Side-chain replacements in a minibinder against a ribosomal protein acetyltransferase

The starting design is a 72-residue minibinder modelled with its first strand paired along a strand of its target, the [ribosomal protein bS18]-alanine N-acetyltransferase of Desulfobacter sp.

Target sequence: MSNDNARNYAVRHHSPAKSKDIIGYICYRVFSDKMHILKVAVALEWRGKGIASWLINACLKRTVKIGVGAAFLEVRCSSISAVKLYLKLGFDIVEKRKNYYLNPKEDASVMTRTLKEES

Starting binder: NVDYEEVLKKLKSKEELFEYIEKRFKELYNASEEEIDEFMSFLLKAFKKFGIDREVSVALDKEGKISIKVHQ

This is the structural model for those sequences.
Amino acid sequence: MSNDNARNYAVRHHSPAKSKDIIGYICYRVFSDKMHILKVAVALEWRGKGIASWLINACLKRTVKIGVGAAFLEVRCSSISAVKLYLKLGFDIVEKRKNYYLNPKEDASVMTRTLKEES
Amino acid sequence: NVDYEEVLKKLKSKEELFEYIEKRFKELYNASEEEIDEFMSFLLKAFKKFGIDREVSVALDKEGKISIKVHQ
């Protein structure tokens, strides 16, 4: 009995039967006028090619178009490359959440970006 | 050409929205990137209209194709 009772809707999706065909993905939600980025992942052999940045930007652009005012995320404080990526994308560190992560325990940086309509 | 603003106006409930989404996903199999972008904009607007808090995933494969999932 899977919690995949969620309705899985795919546009170009047949089945992600082979995870090795997926090179990157982003999970997020839009709620209460905010975009919450939950996860970004890029396959090891595809890292360093700008795929994460591309995925994040594509979703941010779409979210801006619908009038959402801000985006936010949590990231391990030790994830230096991820923090640098989000800083480059216009996010700022605004808070630290102690022991937010487990295995291992680690603080999170909370990062936010104000979103404004493009003109 | 789908008029998503007109579709959004006619939808009366969350149930009707998800029925439409399921139907539309089947119709968008192998859609262009522009068609996908228009649908995603509609989807997020609809979630906002009906107060829906759902995770979405956007995945890229090695051929450059995009797949979208709406989670519960």

Binder V56, V58 and L60 make backbone hydrogen bonds to target Y28, I26, G24 and I23. The binder's second helix covers target Y9 to V11, while its third lies against the target helix carrying R62, K65 and I66. All structures here are computed, as are the effects on binding judged from them; nothing is measured.

1. The first mutant is I36E+D61K+H71W. Binder D61 rests against target D21, H71 grazes target A6, and I36 has no consistent partner. It ranks far worse than the start. The complex cannot be placed reliably, so there are no new contacts to read, and any of the three replacements could be responsible.

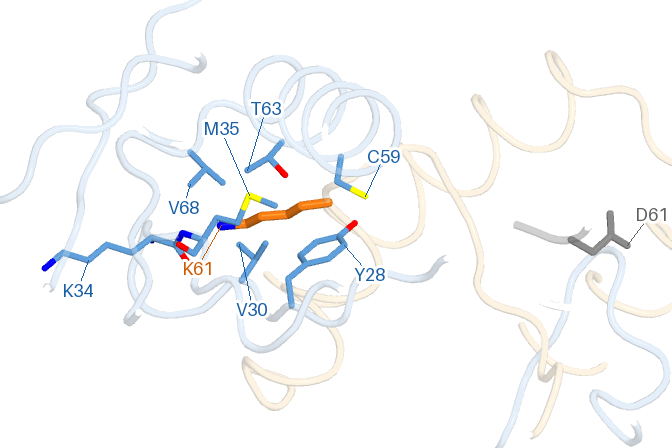
D61K laid onto the starting pose near target Y28, V30 and C59, with the old side chain gray, the new one orange and target residues blue. Throughout, dashed lines are the polar contacts of just the one model drawn; a bond that most other predictions lack is treated as absent in the text.

2. In L28F+E33D+V56T, only V56 is a steady part of the interface, pairing with target Y28 and leaning on its side chain. The combination is expected to hurt badly. No dependable complex emerges. Threonine brings a hydroxyl to a nonpolar contact, but the two helix replacements could equally have disturbed the binder's fold.

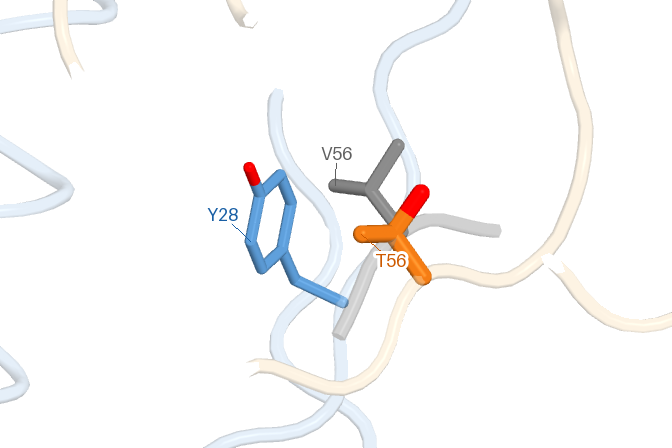
V56T beside target Y28.

3. V56I alone adds a carbon to that same valine against target Y28. The ranking is essentially unchanged. Isoleucine keeps both the backbone bond and the side-chain contact, suggesting room for a slightly larger branched hydrophobe.

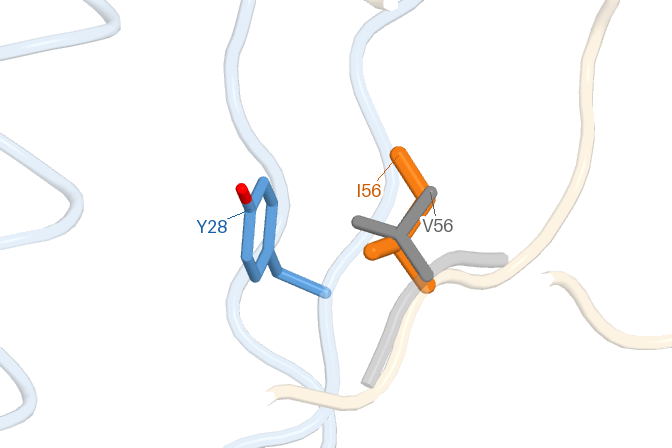
V56I and target Y28.

4. V58I makes the same addition two residues along, where valine pairs with target I26 and touches target C59. This mutant ranks far worse. With no trustworthy placement, the cause is an inference: the space between the target's strand and helix may be too tight for the extra carbon.

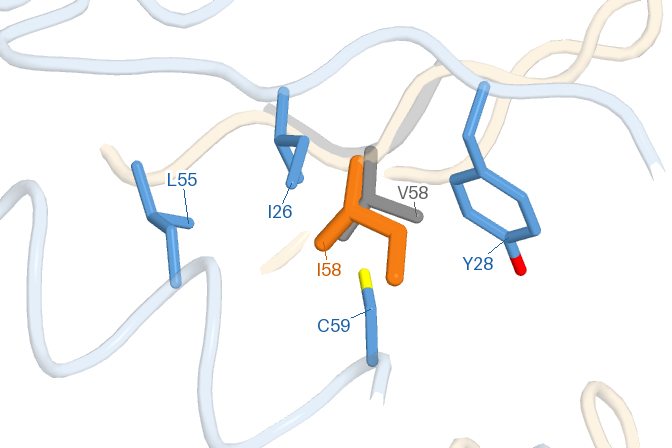
V58I among target I26, Y28, L55 and C59.

5. M40E puts an acid in the third helix, where methionine lies along target R62. It is expected to hurt. The glutamate stays against R62, forms a salt bridge with it and hydrogen-bonds to target Y28. Those attractive-looking bonds may not repay the loss of nonpolar packing and the cost of taking a charge out of water.

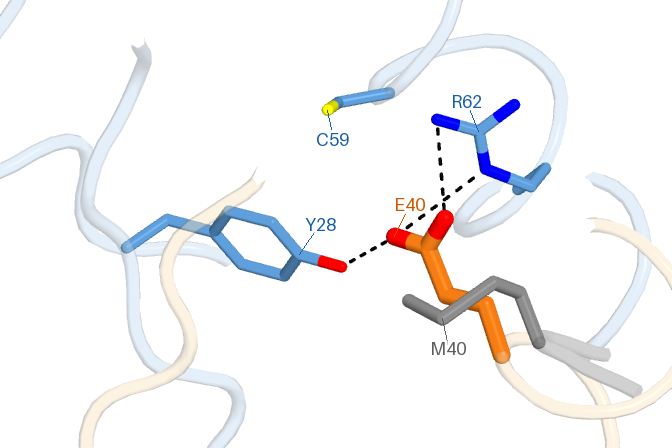
M40E with target Y28, C59 and R62.

6. L60W enlarges a leucine that pairs with target I23 and G24 and nestles against target I23 and W54. The result ranks far worse. Tryptophan keeps the backbone bonds and the W54 contact but loses the packing against I23. Binder V58 also leaves target C59, binder I66 leaves target W54, and binder D37 loses its salt bridge to target K65. The large ring probably wedges the surfaces apart.

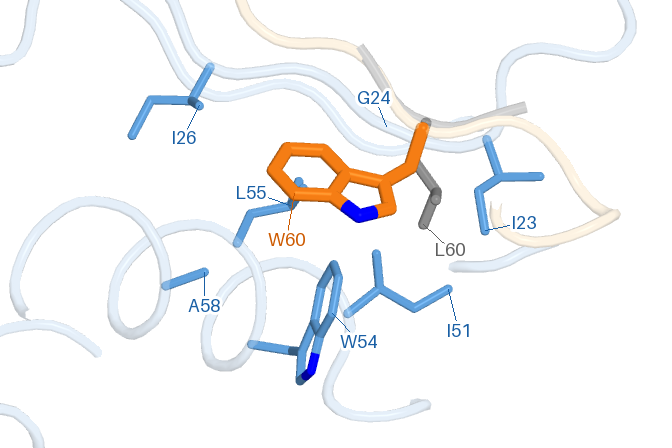
L60W among target I23, G24, W54 and L55.

7. E22Q+M40Q+S57L alters E22 against target Y9, M40 against target R62, and S57, which just brushes target I26 and C27. Together they are expected to hurt greatly. The binder's position becomes uncertain. A polar residue at 40 echoes the fifth mutant, though its share cannot be separated here.

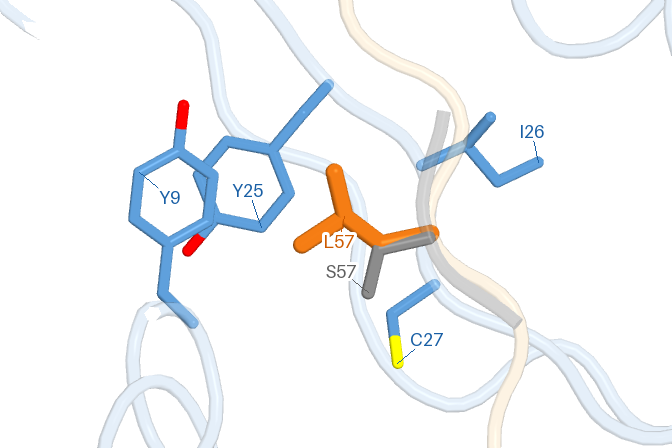
S57L near target Y25, I26 and C27.

8. V58A trims the valine that meets target C59 and pairs with target I26. It ranks far worse than the start, and no credible complex is predicted. Alanine probably leaves a gap and favors a strand less. Since isoleucine also does poorly, the site seems to need a close match in size.

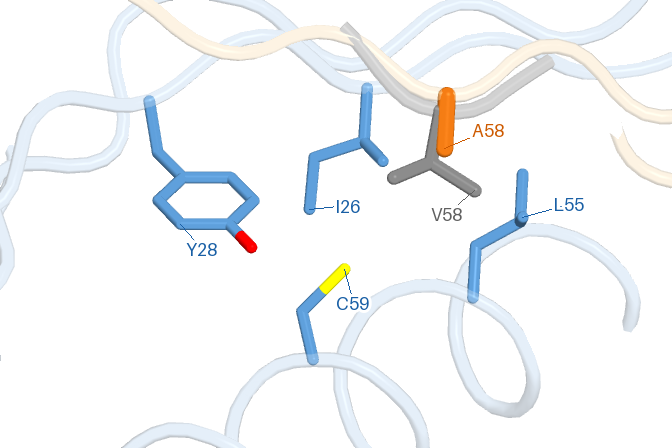
V58A with target I26, Y28, L55 and C59.

9. S41I replaces a third-helix serine that only skims target R62, K65 and I66. This replacement is expected to help, and the mutant becomes the running best. Isoleucine settles against target R62, plausibly covering the nonpolar stem of the arginine that serine hardly reached. Binder K48 trades its salt bridge with target D33 for a hydrogen bond to the backbone of target I66, and binder K69 reaches target N8.

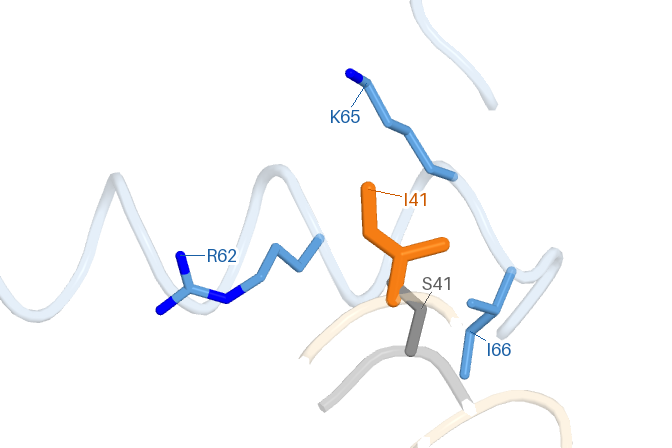
S41I facing target R62, K65 and I66.

10. On the S41I background, V56I+S57F+L60I reworks the first strand, where V56 pairs with target Y28, S57 grazes target I26 and C27, and L60 sits against target I23. It ranks level with the running best and is not kept. Binder I56 touches target Y28, F57 lies over target Y25 and C27, and I60 meets target I23, G24, W54 and L55, while binder Y29 loses target H14. The contacts do not explain why so much added packing brings no predicted gain.

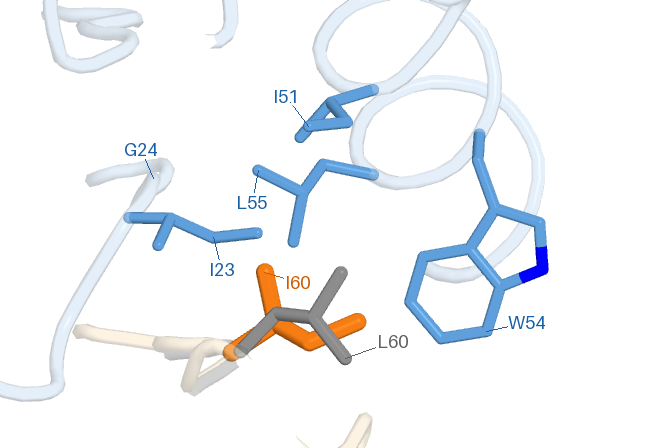
L60I among target I23, G24, W54 and L55.

11. K65L changes a lysine on the binder's second strand that has only a glancing contact with target S15. It makes no appreciable difference to the ranking, so lysine stays. Leucine lies against target H13 and H14, and binder N30 gains a backbone bond to target R12. This loop edge seems to accept either side chain.

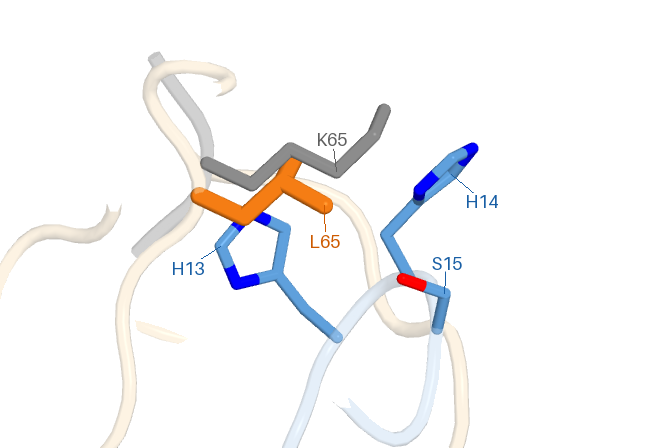
Binder K65L beside target H13, H14 and S15.

12. K45F+R54S+V58D replaces K45, which rests on target I66, R54, which skirts target Y28 and R29, and V58, next to target C59. The trio ranks far worse than the running best. The model offers no reliable arrangement. A charge in the snug nonpolar site at 58 is the natural suspect, although this mutant does not isolate it.

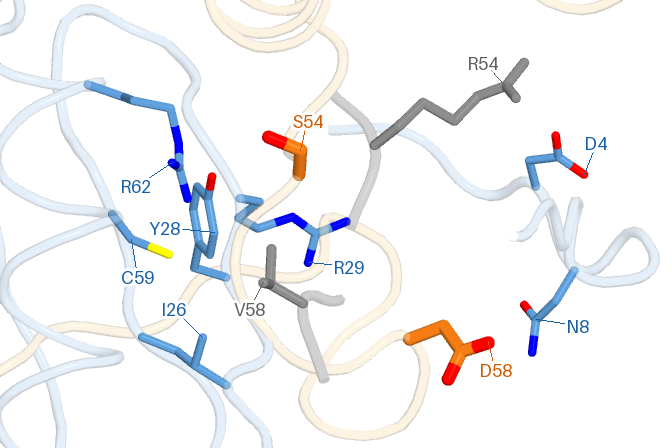
V58D and R54S laid onto the earlier pose, near target I26, Y28, R29 and C59.

13. I52L+D53E+H71E is chemically milder. Binder D53 forms a salt bridge with target R29 and touches target F31, I52 brushes target V30 and F31, and H71 has no regular partner. The set is expected to hurt severely. Again the docking is uncertain. The loop leading into the first strand may depend on exact side-chain shapes, but H71E cannot be excluded.

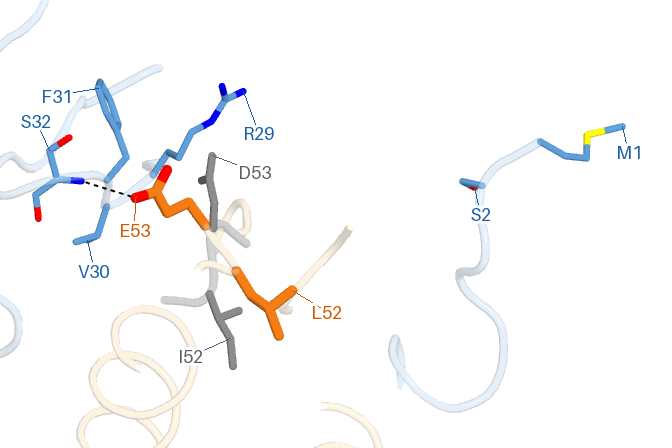
D53E and I52L near target R29, V30 and F31.

14. In I21T+A31N+K45R, the original I21 and A31 lightly touch target Y9 and H14 respectively, and K45 lies on target I66. This mutant ranks worse. Binder R45 keeps that contact and adds a hydrogen bond to the backbone of target K65, N31 remains marginal, and T21 drifts out of contact. Binder F25 exchanges target Y9 for H13, while binder Y29 and K69 lose target H14 and N8. Loosening around the target's N-terminal segment may outweigh the new bond.

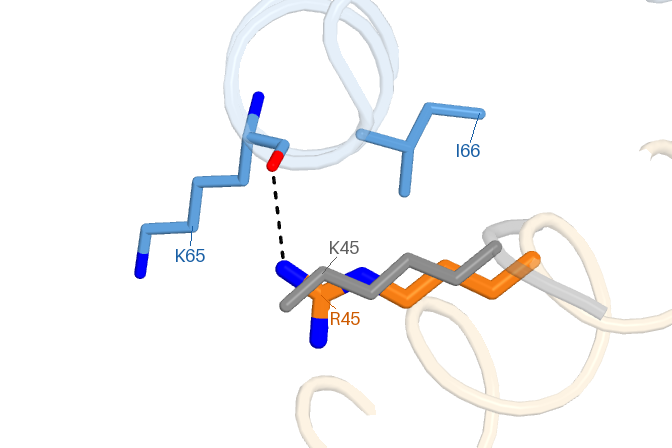
K45R with target K65 and I66.

15. I36Q+L60Y+V70Y changes L60, against target I23, V70, which pairs with target Y9, and I36, which has no lasting contact. A large drop in predicted binding follows: it ranks far worse, with no well-defined complex. A ring at 60 recalls L60W, though the other replacements may contribute.

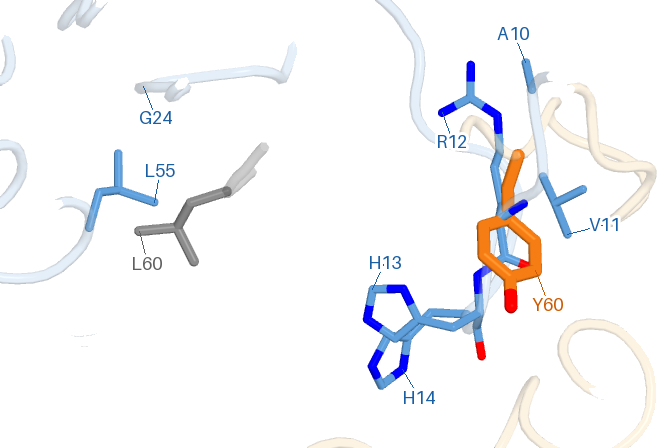
L60Y laid onto the earlier pose, with target A10 to H14, G24 and L55.

16. V58I is now tried alongside I41, with the valine still paired to target I26 and touching target C59. It ranks far worse than the running best. This time the complex is interpretable: isoleucine keeps the backbone bond but contacts target Y28 instead of C59, and binder Y29 loses target H14. That fits a side chain too large for the valine's niche.

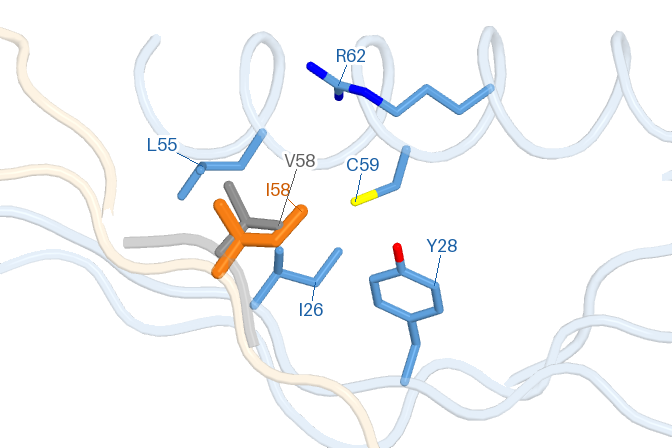
V58I with target I26, Y28, C59 and R62.

17. M40E also returns on this background, replacing the methionine along target R62. It ranks worse. The glutamate again makes a salt bridge with R62 and a hydrogen bond to target Y28, and the binder sits differently: its L44 and V56 meet target Y28, its K48 regains target D33, and its Y29 leaves target H14. On both backgrounds, the nonpolar chain seems worth more than the ion pair.

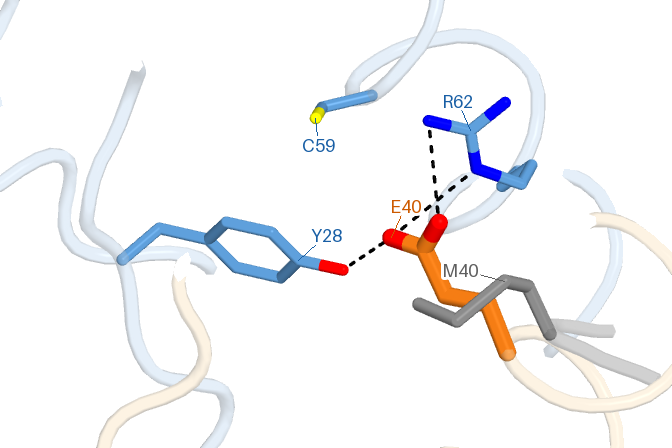
M40E between target Y28 and R62, with C59 nearby.

18. D37E+E55N+V56I modifies D37, salt-bridged to target R62, E55, against target C27 and L38, and V56, paired with target Y28. The combination is expected to help and becomes the running best. Binder E37 keeps the salt bridge and now also lies along R62, N55 keeps both neighbors, and I56 adds side-chain contact with Y28. Binder I41 reaches target K65 and binder K62 closes against target D21, while binder L44 loses target V30. A longer acid and less charge beside a leucine are both plausible benefits. V56I alone was neutral earlier, but no single replacement can take the credit.

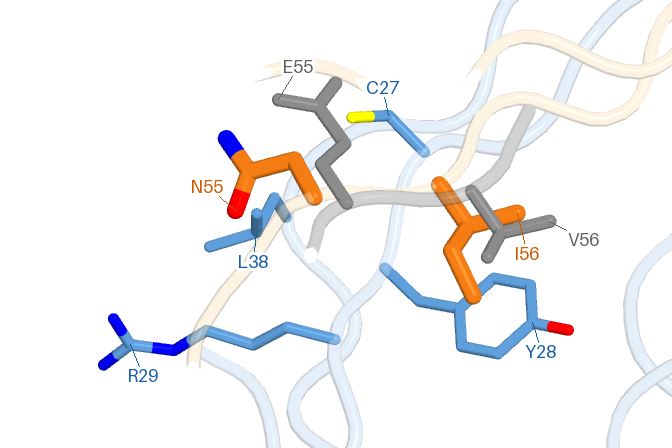
E55N and V56I beside target C27, Y28, R29 and L38.

The best design overall carries D37E+S41I+E55N+V56I. It ranks far better than the start, and its interface is predicted with confidence.

Final binder: NVDYEEVLKKLKSKEELFEYIEKRFKELYNASEEEIEEFMIFLLKAFKKFGIDRNISVALDKEGKISIKVHQ

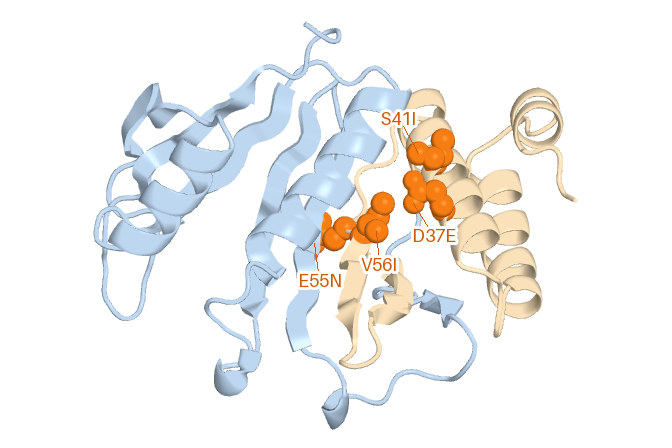
The whole final complex, with the target pale blue, the binder pale orange and side chains that differ from the start as orange spheres.

The predictions favor a binder that pairs its backbone with target I23 to Y28 and supplies closely fitted aliphatic side chains: valine or isoleucine at binder 56, valine at 58, and leucine at 60, where isoleucine is tolerated in combination. Along target R62, K65 and I66 they favor nonpolar cover from binder M40, I41 and L44, with the acid for R62 at 37. The best model also keeps binder D53 against target R29, binder K62 against target D21, and binder F25 and the second strand along target Y9 to V11, though these are not tested singly.

The predictions argue against shrinking or enlarging binder 58, a bulky ring at 60, and an acid at 40. Extra contacts at binder 57 or 65 bring no evident gain, and a new salt bridge or hydrogen bond does not by itself signal better predicted binding.